The binder covers a mixed surface on phosphotransacetylase from Propionibacteriales. A short, leucine-rich helix and the neighboring strands and loops form a largely nonpolar patch, bordered by a lysine and several acidic side chains.

Target sequence: MRGDPLCPRCHGKLRSPSVWEASWTCPVHGRVEPLWPFAQPSTEFITWLADEIQLPAWLPWPLPHGWVLTGAGYAGRDPKSARASVVACSGPNPLGGAGELMLVAEDMGVGVGAGYAALPGPDPGESIGRGGPQAKVEAAGRLTPLWVVPGPDDRAIYVGEAEGHWLWLVFYPETAGALLLDLLQLADMRGLGHEIELLPYGALTPRMYEP

Starting minibinder, 94 residues: GFFDRFDDLDEEDLFELNFIIFLAKKLLRAIKRIIRDSDDDDEAEEEAEEMIEKAEEIARRRYKDDEEMLEAIEELFEEIREELRELMKEKRRR

Co-folded model of the target and the binder:
Amino acid sequence: MRGDPLCPRCHGKLRSPSVWEASWTCPVHGRVEPLWPFAQPSTEFITWLADEIQLPAWLPWPLPHGWVLTGAGYAGRDPKSARASVVACSGPNPLGGAGELMLVAEDMGVGVGAGYAALPGPDPGESIGRGGPQAKVEAAGRLTPLWVVPGPDDRAIYVGEAEGHWLWLVFYPETAGALLLDLLQLADMRGLGHEIELLPYGALTPRMYEP
Amino acid sequence: GFFDRFDDLDEEDLFELNFIIFLAKKLLRAIKRIIRDSDDDDEAEEEAEEMIEKAEEIARRRYKDDEEMLEAIEELFEEIREELRELMKEKRRR
């Protein structure tokens, strides 16, 4: 059930390409990569996405106890030309209640992560590389530093770089970032192989329309 | 400041402690929100205490073999609990 794509930076309506303009356009942000509505994940969909995309799609693996996938998607004209991937999951917040985690891999200039951080530009800007990193994850076996990015106060946002792409982690609420106290291991969906059959699924995340 | 009391920490431990302090600040912000928005001060305090206890447990478990880090974590969480006491005192005056 794919609806209309949204601007990666503001989640607003886009103008479709035409004879006069080959790109999707946002009234506020100009030419953008279209962010397609997140799909309810299934083994078939995740397998298809992993086969098609040409950039990483990160997820915690093994998932933290009680956590499930709640969405996956991409930004770009089609999956093979996608310049961003998005994976959503949710489960018990280590500090109580529920938590959500959005993982974004993207090229410079796309702005999916920056959109969730409400940044003025499409990239992390001076948040990354200024001062020492504040956290770390292990992405495909490689220790990956993360910097805190300021944003709305109902979430905690981190950015780093993995495999030549920005890596964003967006935690809801901000206390769910406590998952990073234990070195969080991220696997690229494209390398899971038969382990895709082990993925648990939950209800579709609202974060496409309620970012 | 707080770090001056723990000059035995190596560079990696200082990195990890800075992250724990960052998370503690997020925890306190969440606690302030819970207290501000609650209609039942006793329930709000209990929820905040539970969050603090869970956070301390996770932090202490991660560094169970690092005596200097455990000391720093203990002092940090004493400060967090004092902040909660001040927040509840202020809330109950209103």
């Amino acid at each position: 059930m794919r609806g209309d794509p949204l601007c990666p930076r503001c989640h607003g309506k886009l103008r479709s390409p035409s004879v006069w303009e080959a790109s999707w356009t946002c009234p506020v942000h100009g030419r953008v990569e279209p962010l397609w509505p997140f799909a309810q994940p299934s083994t078939e969909f995740i397998t298809w996405l992993a086969d098609e995309i040409q950039l990483p799609a990160w997820l915690p693996w093994p998932l933290p106890h009680g956590w499930v996938l709640t969405g996956a998607g991409y930004a770009g004209r089609d999956p093979k030309s996608a310049r961003a991937s998005v994976v959503a999951c949710s489960g018990p917040n280590p500090l109580g209640g529920a938590g959500e985690l959005m993982l974004v891999a993207e090229d410079m200039g796309v702005g999916v992560g920056a959109g969730y951080a409400a940044l003025p530009g499409p990239d992390p800007g001076e948040s990354i590389g200024r001062g020492g990193p504040q956290a770390k994850v292990e992405a495909a076996g490689r220790l990956t530093p993360l910097w805190v990015v300021p944003g709305p106060d109902d979430r905690a946002i981190y950015v780093g770089e993995a495999e030549g792409h920005w890596l964003w982690l967006v935690f809801y609420p901000e206390t769910a970032g406590a998952l990073l106290l234990d070195l969080l291991q991220l696997a690229d969906m494209r390398g899971l192989g038969h382990e895709i059959e082990l993925l648990p699924y939950g209800a579709l995340t609202p974060r496409m329309y309620e970012p | 400041g707080f770090f001056d009391r723990f000059d035995d920490l190596d560079e990696e431990d200082l990195f990890e402690l800075n992250f724990i302090i960052f998370l503690a600040k997020k925890l306190l912000r969440a606690i302030k929100r819970i207290i501000r928005d609650s209609d039942d001060d006793d329930e709000a305090e209990e929820e905040a205490e539970e969050m603090i206890e869970k956070a301390e447990e996770i932090a202490r478990r991660r560094y169970k073999d690092d005596e200097e880090m455990l000391e720093a974590i203990e002092e940090l969480f004493e400060e967090i609990r004092e902040e909660l006491r001040e927040l509840m005192k202020e809330k109950r005056r209103r």

All structures here are computed, so every effect on binding is a prediction, not a measurement.

In the starting design, the binder's first helix lays Phe15, Phe19, Phe22 and Leu23 across the patch. Its Glu12 and Glu16 form salt bridges with target Lys136, and its Arg33 pairs with target Glu174. The second helix covers target Pro94, Leu95 and Leu181. Each variant makes swaps in the parent, the best binder so far, and is compared with it.

## Variant 1: two phenylalanines

Phe15→Leu + Phe19→Tyr leaves predicted binding essentially unchanged. Binder Phe15 lies along target Pro133 through Lys136, whereas the smaller leucine only grazes Pro133. Tyr19 now covers that stretch but gives up Phe19's contacts with target Tyr158, Leu180 and Leu181. The packing seems to be redistributed without net gain, and the starting design remains the parent.

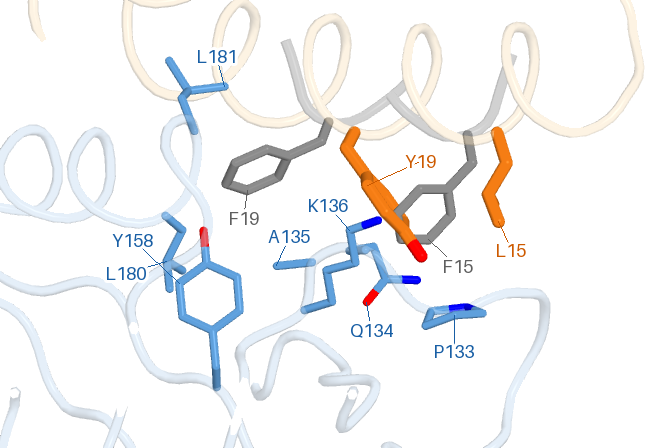
Phe19→Tyr and Phe15→Leu near target Pro133 through Lys136, Tyr158 and Leu181, with old side chains gray, new ones orange and target residues blue. These views use one predicted model apiece and draw its polar contacts as dashes; a bond that most other predictions lack is treated as absent in the text.

## Variant 2: lysines to arginines

With Lys32→Arg + Lys54→Arg, the design scores about level with the parent. Binder position 32 has no lasting contact with the target in either form. On the second helix, Arg54 keeps the lysine's packing against target Leu95 and extends it to Gly96. That extra reach brings no evident benefit, and neither swap is kept.

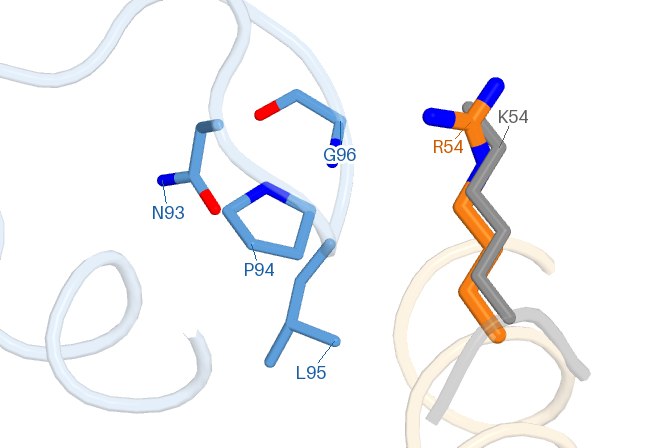
Lys54→Arg beside target Asn93, Pro94, Leu95 and Gly96.

## Variant 3: positions 29, 51 and 54

Arg29→Tyr + Met51→Asn + Lys54→Ser sharply reduces predicted binding. In the parent, Arg29 rests against target Asp153, Lys54 lies on target Leu95, and Met51 brushes target Leu95 and Thr175. The variant cannot be placed reliably, so its contacts are unknown. Short polar side chains may cover Leu95 poorly, and two positive charges are lost, but the effects cannot be separated.

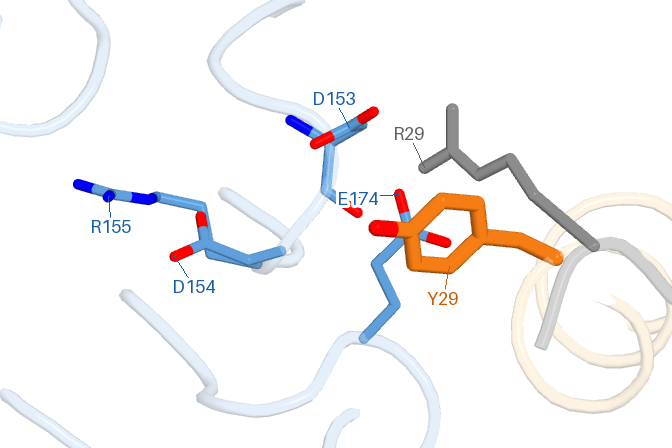
Arg29→Tyr with target Asp153, Asp154, Arg155 and Glu174.

## Variant 4: positions 19, 22 and 58

The variant carrying Phe19→Val + Phe22→Lys + Ile58→Tyr scores below the parent. The two binder phenylalanines normally cover target residues including Val148, Tyr158, Leu180 and Leu181, while Ile58 meets target Pro94 and Leu181. No dependable bound arrangement emerges. Shrinking one side chain, charging another and enlarging the third plausibly spoils the fit to this nonpolar surface.

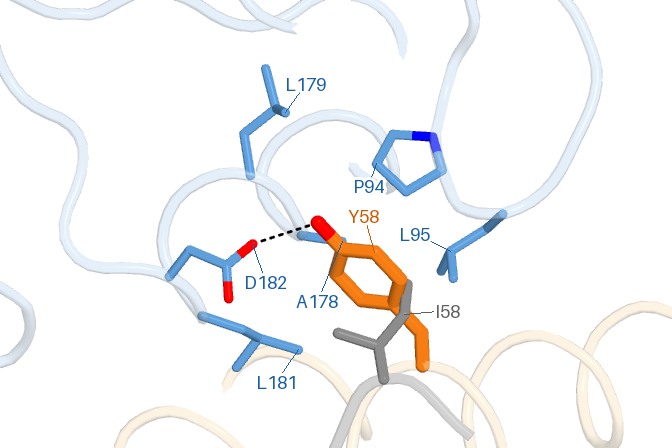
Ile58→Tyr near target Pro94, Leu95, Leu181 and Asp182.

## Variant 5: positions 20 and 29

Predicted binding is about the same after Ile20→Thr + Arg29→Gly. Binder position 20 only skims target Leu181 with either side chain. Glycine at 29 loses the packing against target Asp153 and makes just a glancing contact with target Glu174. Arg29 therefore appears dispensable in this parent, which stays in place.

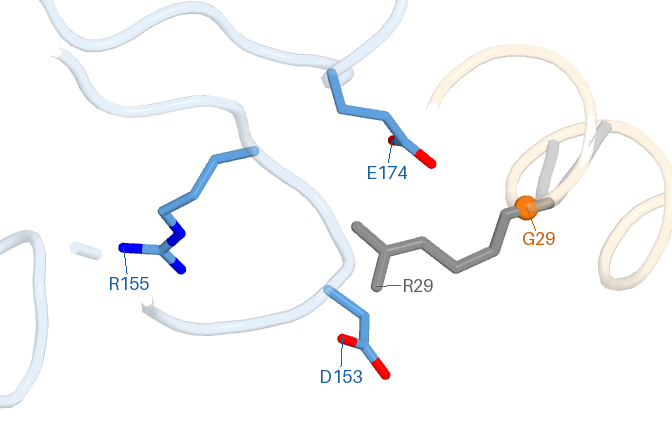
Arg29→Gly beside target Asp153, Arg155 and Glu174.

## Variant 6: exchanging glutamate and leucine

Glu16→Leu + Leu23→Glu reduces predicted binding. Leucine cannot form Glu16's salt bridge to target Lys136, and glutamate brings a charge to where Leu23 nestles against target Gly177, Ala178 and Leu181. Burying a carboxylate without a partner is generally costly. Either swap could account for the loss, and the modeled complex is too uncertain to say which.

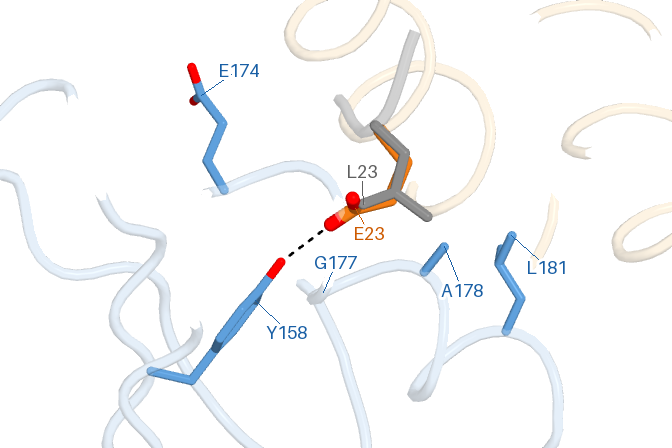
Leu23→Glu among target Tyr158, Gly177, Ala178 and Leu181.

## Variant 7: positions 16, 22 and 51

Together, Glu16→Lys + Phe22→His + Met51→Leu put the design far below the parent. Binder position 16 now carries the same charge as its former partner, target Lys136. Histidine offers a more polar ring to target Val148 and Tyr158, while Met51 had little contact to lose. Repulsion and poorer packing are reasonable inferences, though there is no trustworthy pose to check them against.

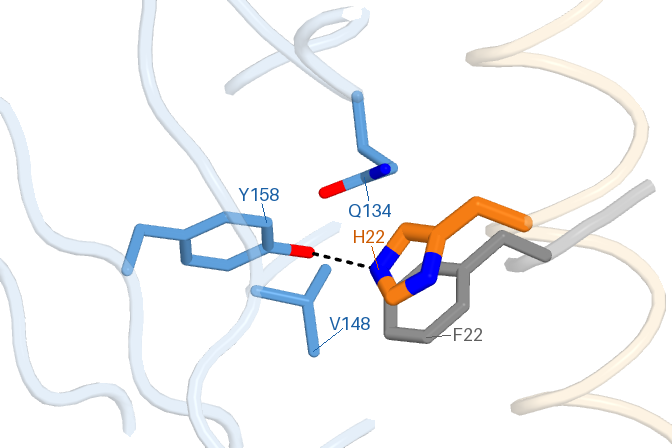
Phe22→His next to target Gln134, Val148 and Tyr158.

## Variant 8: positions 16, 23 and 55

Predicted binding is greatly reduced by Glu16→Pro + Leu23→Ser + Ala55→Arg. The binder's placement becomes uncertain, and each swap has a possible cost. Proline removes the bridge to target Lys136 and can distort a helix. Serine withdraws nonpolar bulk from target Ala178 and Leu181, and arginine puts a long, charged group where alanine meets target Leu95.

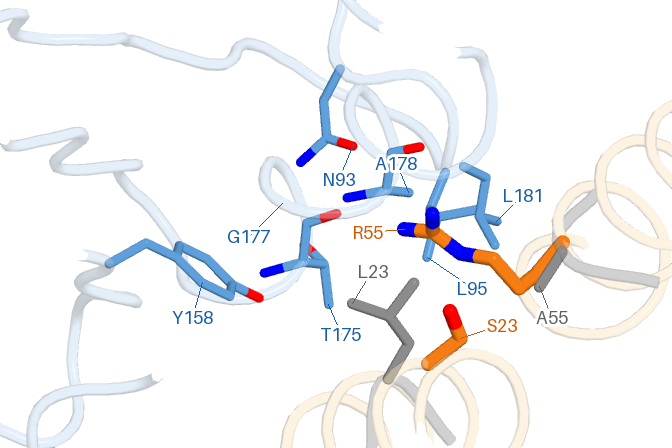
Leu23→Ser and Ala55→Arg, laid onto the parent's pose, with target Leu95, Tyr158, Ala178 and Leu181.

## Variant 9: positions 16 and 27

Glu16→Val + Leu27→Arg scores far below the parent. Valine cannot pair with target Lys136 and is less suited to a helix. Binder Leu27 only lightly touches target Leu95 and Thr175, but a charge there may be hard to accommodate. The new contacts cannot be established. Every variant lacking Glu16 has lost ground, which suggests that its salt bridge matters, although it was never swapped alone.

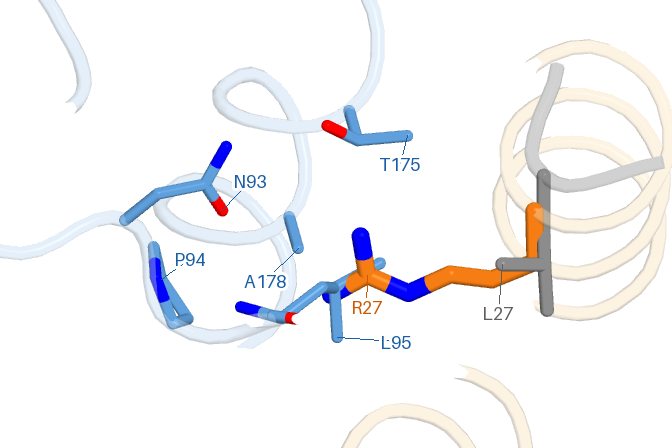
Leu27→Arg, overlaid on the parent's pose, near target Pro94, Leu95, Thr175 and Ala178.

## Variant 10: positions 26 and 62

Lys26→Asn + Arg62→Lys greatly improves predicted binding. Asn26 lies against target Glu174, as the lysine did. In the binder's loop, Lys62 retains the hydrogen bond to the backbone of target Leu181 and adds packing against that residue. The close approach between Arg62 and the similarly charged target Lys136 disappears. Relief of that repulsion may explain the gain, but Asn26 could also contribute. This variant becomes the parent.

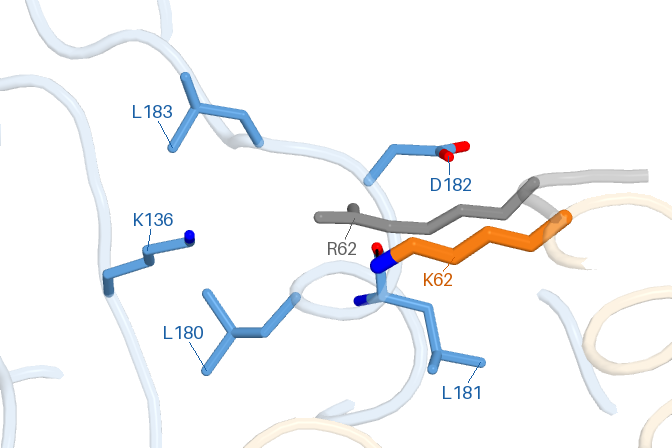
Arg62→Lys with target Lys136, Leu180, Leu181 and Asp182.

## Variant 11: positions 28, 29 and 54

Adding Leu28→Ile + Arg29→Gln + Lys54→Arg gives a design that scores above the parent. Gln29 trades the arginine's salt bridge with target Glu174 for hydrogen bonds to Glu174 and the backbone of target Asp153. Arg54 again reaches target Gly96, position 28 has no stable target contact, and binder Ile58 loses its packing on target Leu181. Since Lys54→Arg brought no gain in variant 2, the glutamine is an appealing but unproven explanation. All three swaps carry forward.

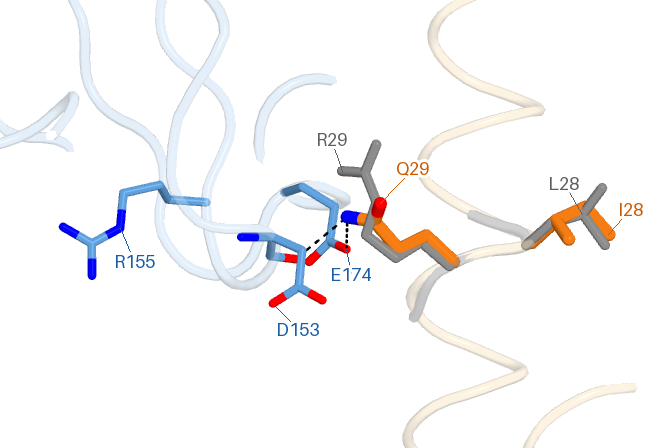
Arg29→Gln and Leu28→Ile with target Asp153, Arg155 and Glu174.

## Variant 12: positions 22, 26 and 30

After Phe22→Arg + Asn26→Ser + Ala30→Asp, predicted binding is much reduced. Arg22 reaches target Gln134 and Val148 but leaves Tyr158, while Ser26 still touches target Glu174. Asp30 gains a hydrogen bond to target Thr175, yet places its negative charge beside Glu174, and binder Gln29 loses both its hydrogen bonds to the target. These costs apparently outweigh the new contacts, including a salt bridge from binder Lys62 to target Asp182.

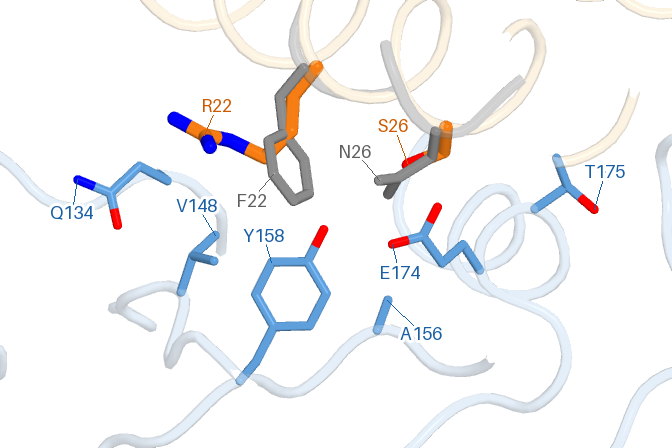
Phe22→Arg and Asn26→Ser near target Gln134, Val148, Tyr158 and Glu174.

## Variant 13: positions 26 and 54

The pair Asn26→Met + Arg54→Lys scores far below the parent. Methionine extends beyond target Glu174 to Thr175 and Gly177, and Lys54 lets go of target Gly96. The binder shifts and gains some contacts, but its Phe19 leaves target Tyr158, its Leu23 leaves target Ala178, and its Gln29 loses the hydrogen bond to Glu174. Lysine and arginine at 54 looked interchangeable earlier, so the longer side chain at 26 is the likelier cause.

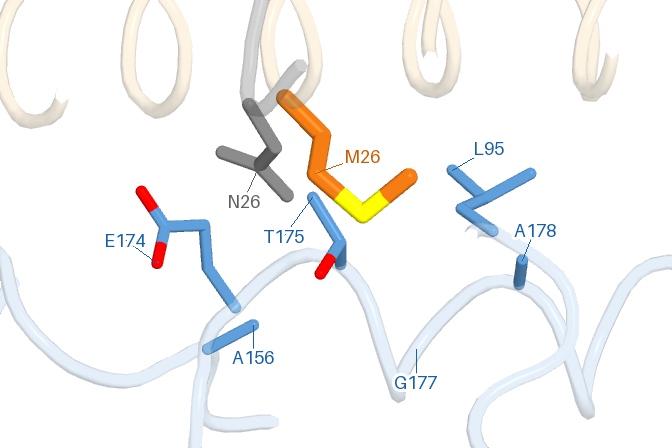
Asn26→Met among target Glu174, Thr175, Gly177 and Ala178.

## Variant 14: positions 22 and 23

Predicted binding improves with Phe22→Ile + Leu23→Val. Ile22 keeps its contact with target Val148 and exchanges Tyr158 for Gln134, while Val23 retains target Ala178 and Leu181. On the binder's second helix, Ile58 regains Leu181 and Arg61 forms a salt bridge with target Asp182, although nearby Lys62 no longer packs against Leu181. Smaller nonpolar side chains may let that helix settle more favorably. Both swaps join the parent.

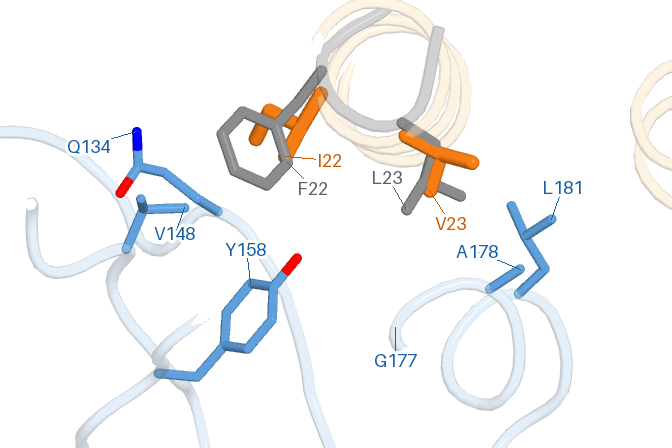
Leu23→Val and Phe22→Ile with target Gln134, Val148, Tyr158, Ala178 and Leu181.

## Variant 15: positions 55, 59 and 63

Ala55→Leu + Ala59→Leu + Tyr63→Trp leaves predicted binding roughly unchanged. Leu55 meets target Leu95 as alanine did, Leu59 newly reaches target Leu181, and position 63 still makes no consistent contact. Binder Ile58 loses Leu181, however, and Lys62 replaces Arg61 as the partner of target Asp182. The added bulk seems only to exchange one contact for another, and the swaps are not retained.

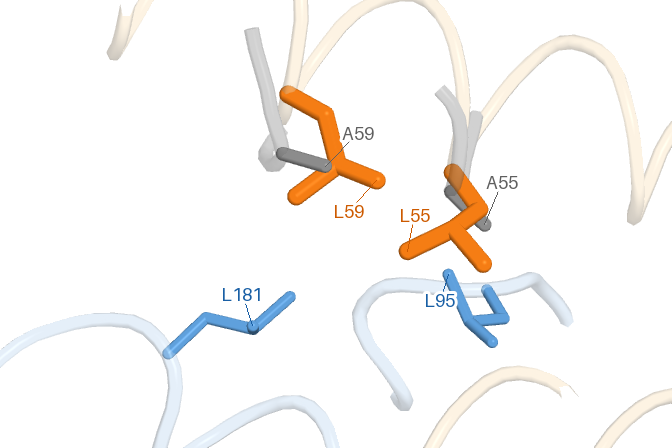
Ala55→Leu and Ala59→Leu beside target Leu95 and Leu181.

## What the target wants

The best design is variant 14, which scores far above the start and has a confidently predicted interface. It carries Phe22→Ile + Leu23→Val + Lys26→Asn + Leu28→Ile + Arg29→Gln + Lys54→Arg + Arg62→Lys.

Final sequence: GFFDRFDDLDEEDLFELNFIIIVAKNLIQAIKRIIRDSDDDDEAEEEAEEMIERAEEIARRKYKDDEEMLEAIEELFEEIREELRELMKEKRRR

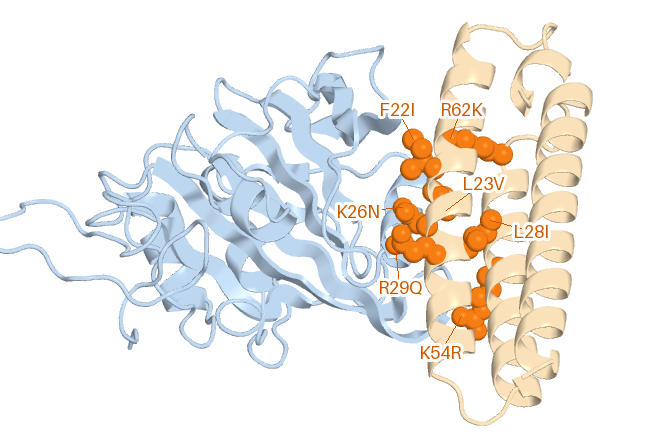
The final complex, with the target pale blue, the binder pale orange and side chains that differ from the start as orange spheres.

The predictions favor a nonpolar center. Binder Phe15 lies along target Pro133 through Lys136, and Phe19 covers target Ala135, Tyr158, Leu180 and Leu181. Compact, branched side chains suit binder positions 22 and 23. On the second helix, Arg54, Ala55 and Ile58 cover the target's Pro94 to Gly96 segment, and added bulk at 55 and 59 offers no evident gain.

Around that center, they favor matched polar partners: binder Glu12 and Glu16 for target Lys136, Asn26 against target Glu174, and Gln29 and Arg33 for Glu174 and the backbone of target Asp153. Binder Arg61 pairs with target Asp182, and Lys62 hydrogen-bonds to the backbone of target Leu181.

Because the swaps came in groups, the cautions are inferences. The predictions favor keeping Glu16 and avoiding charged or polar side chains at binder positions 22, 23 and 27, a long side chain at 26, and like charges close to target Lys136 or Glu174.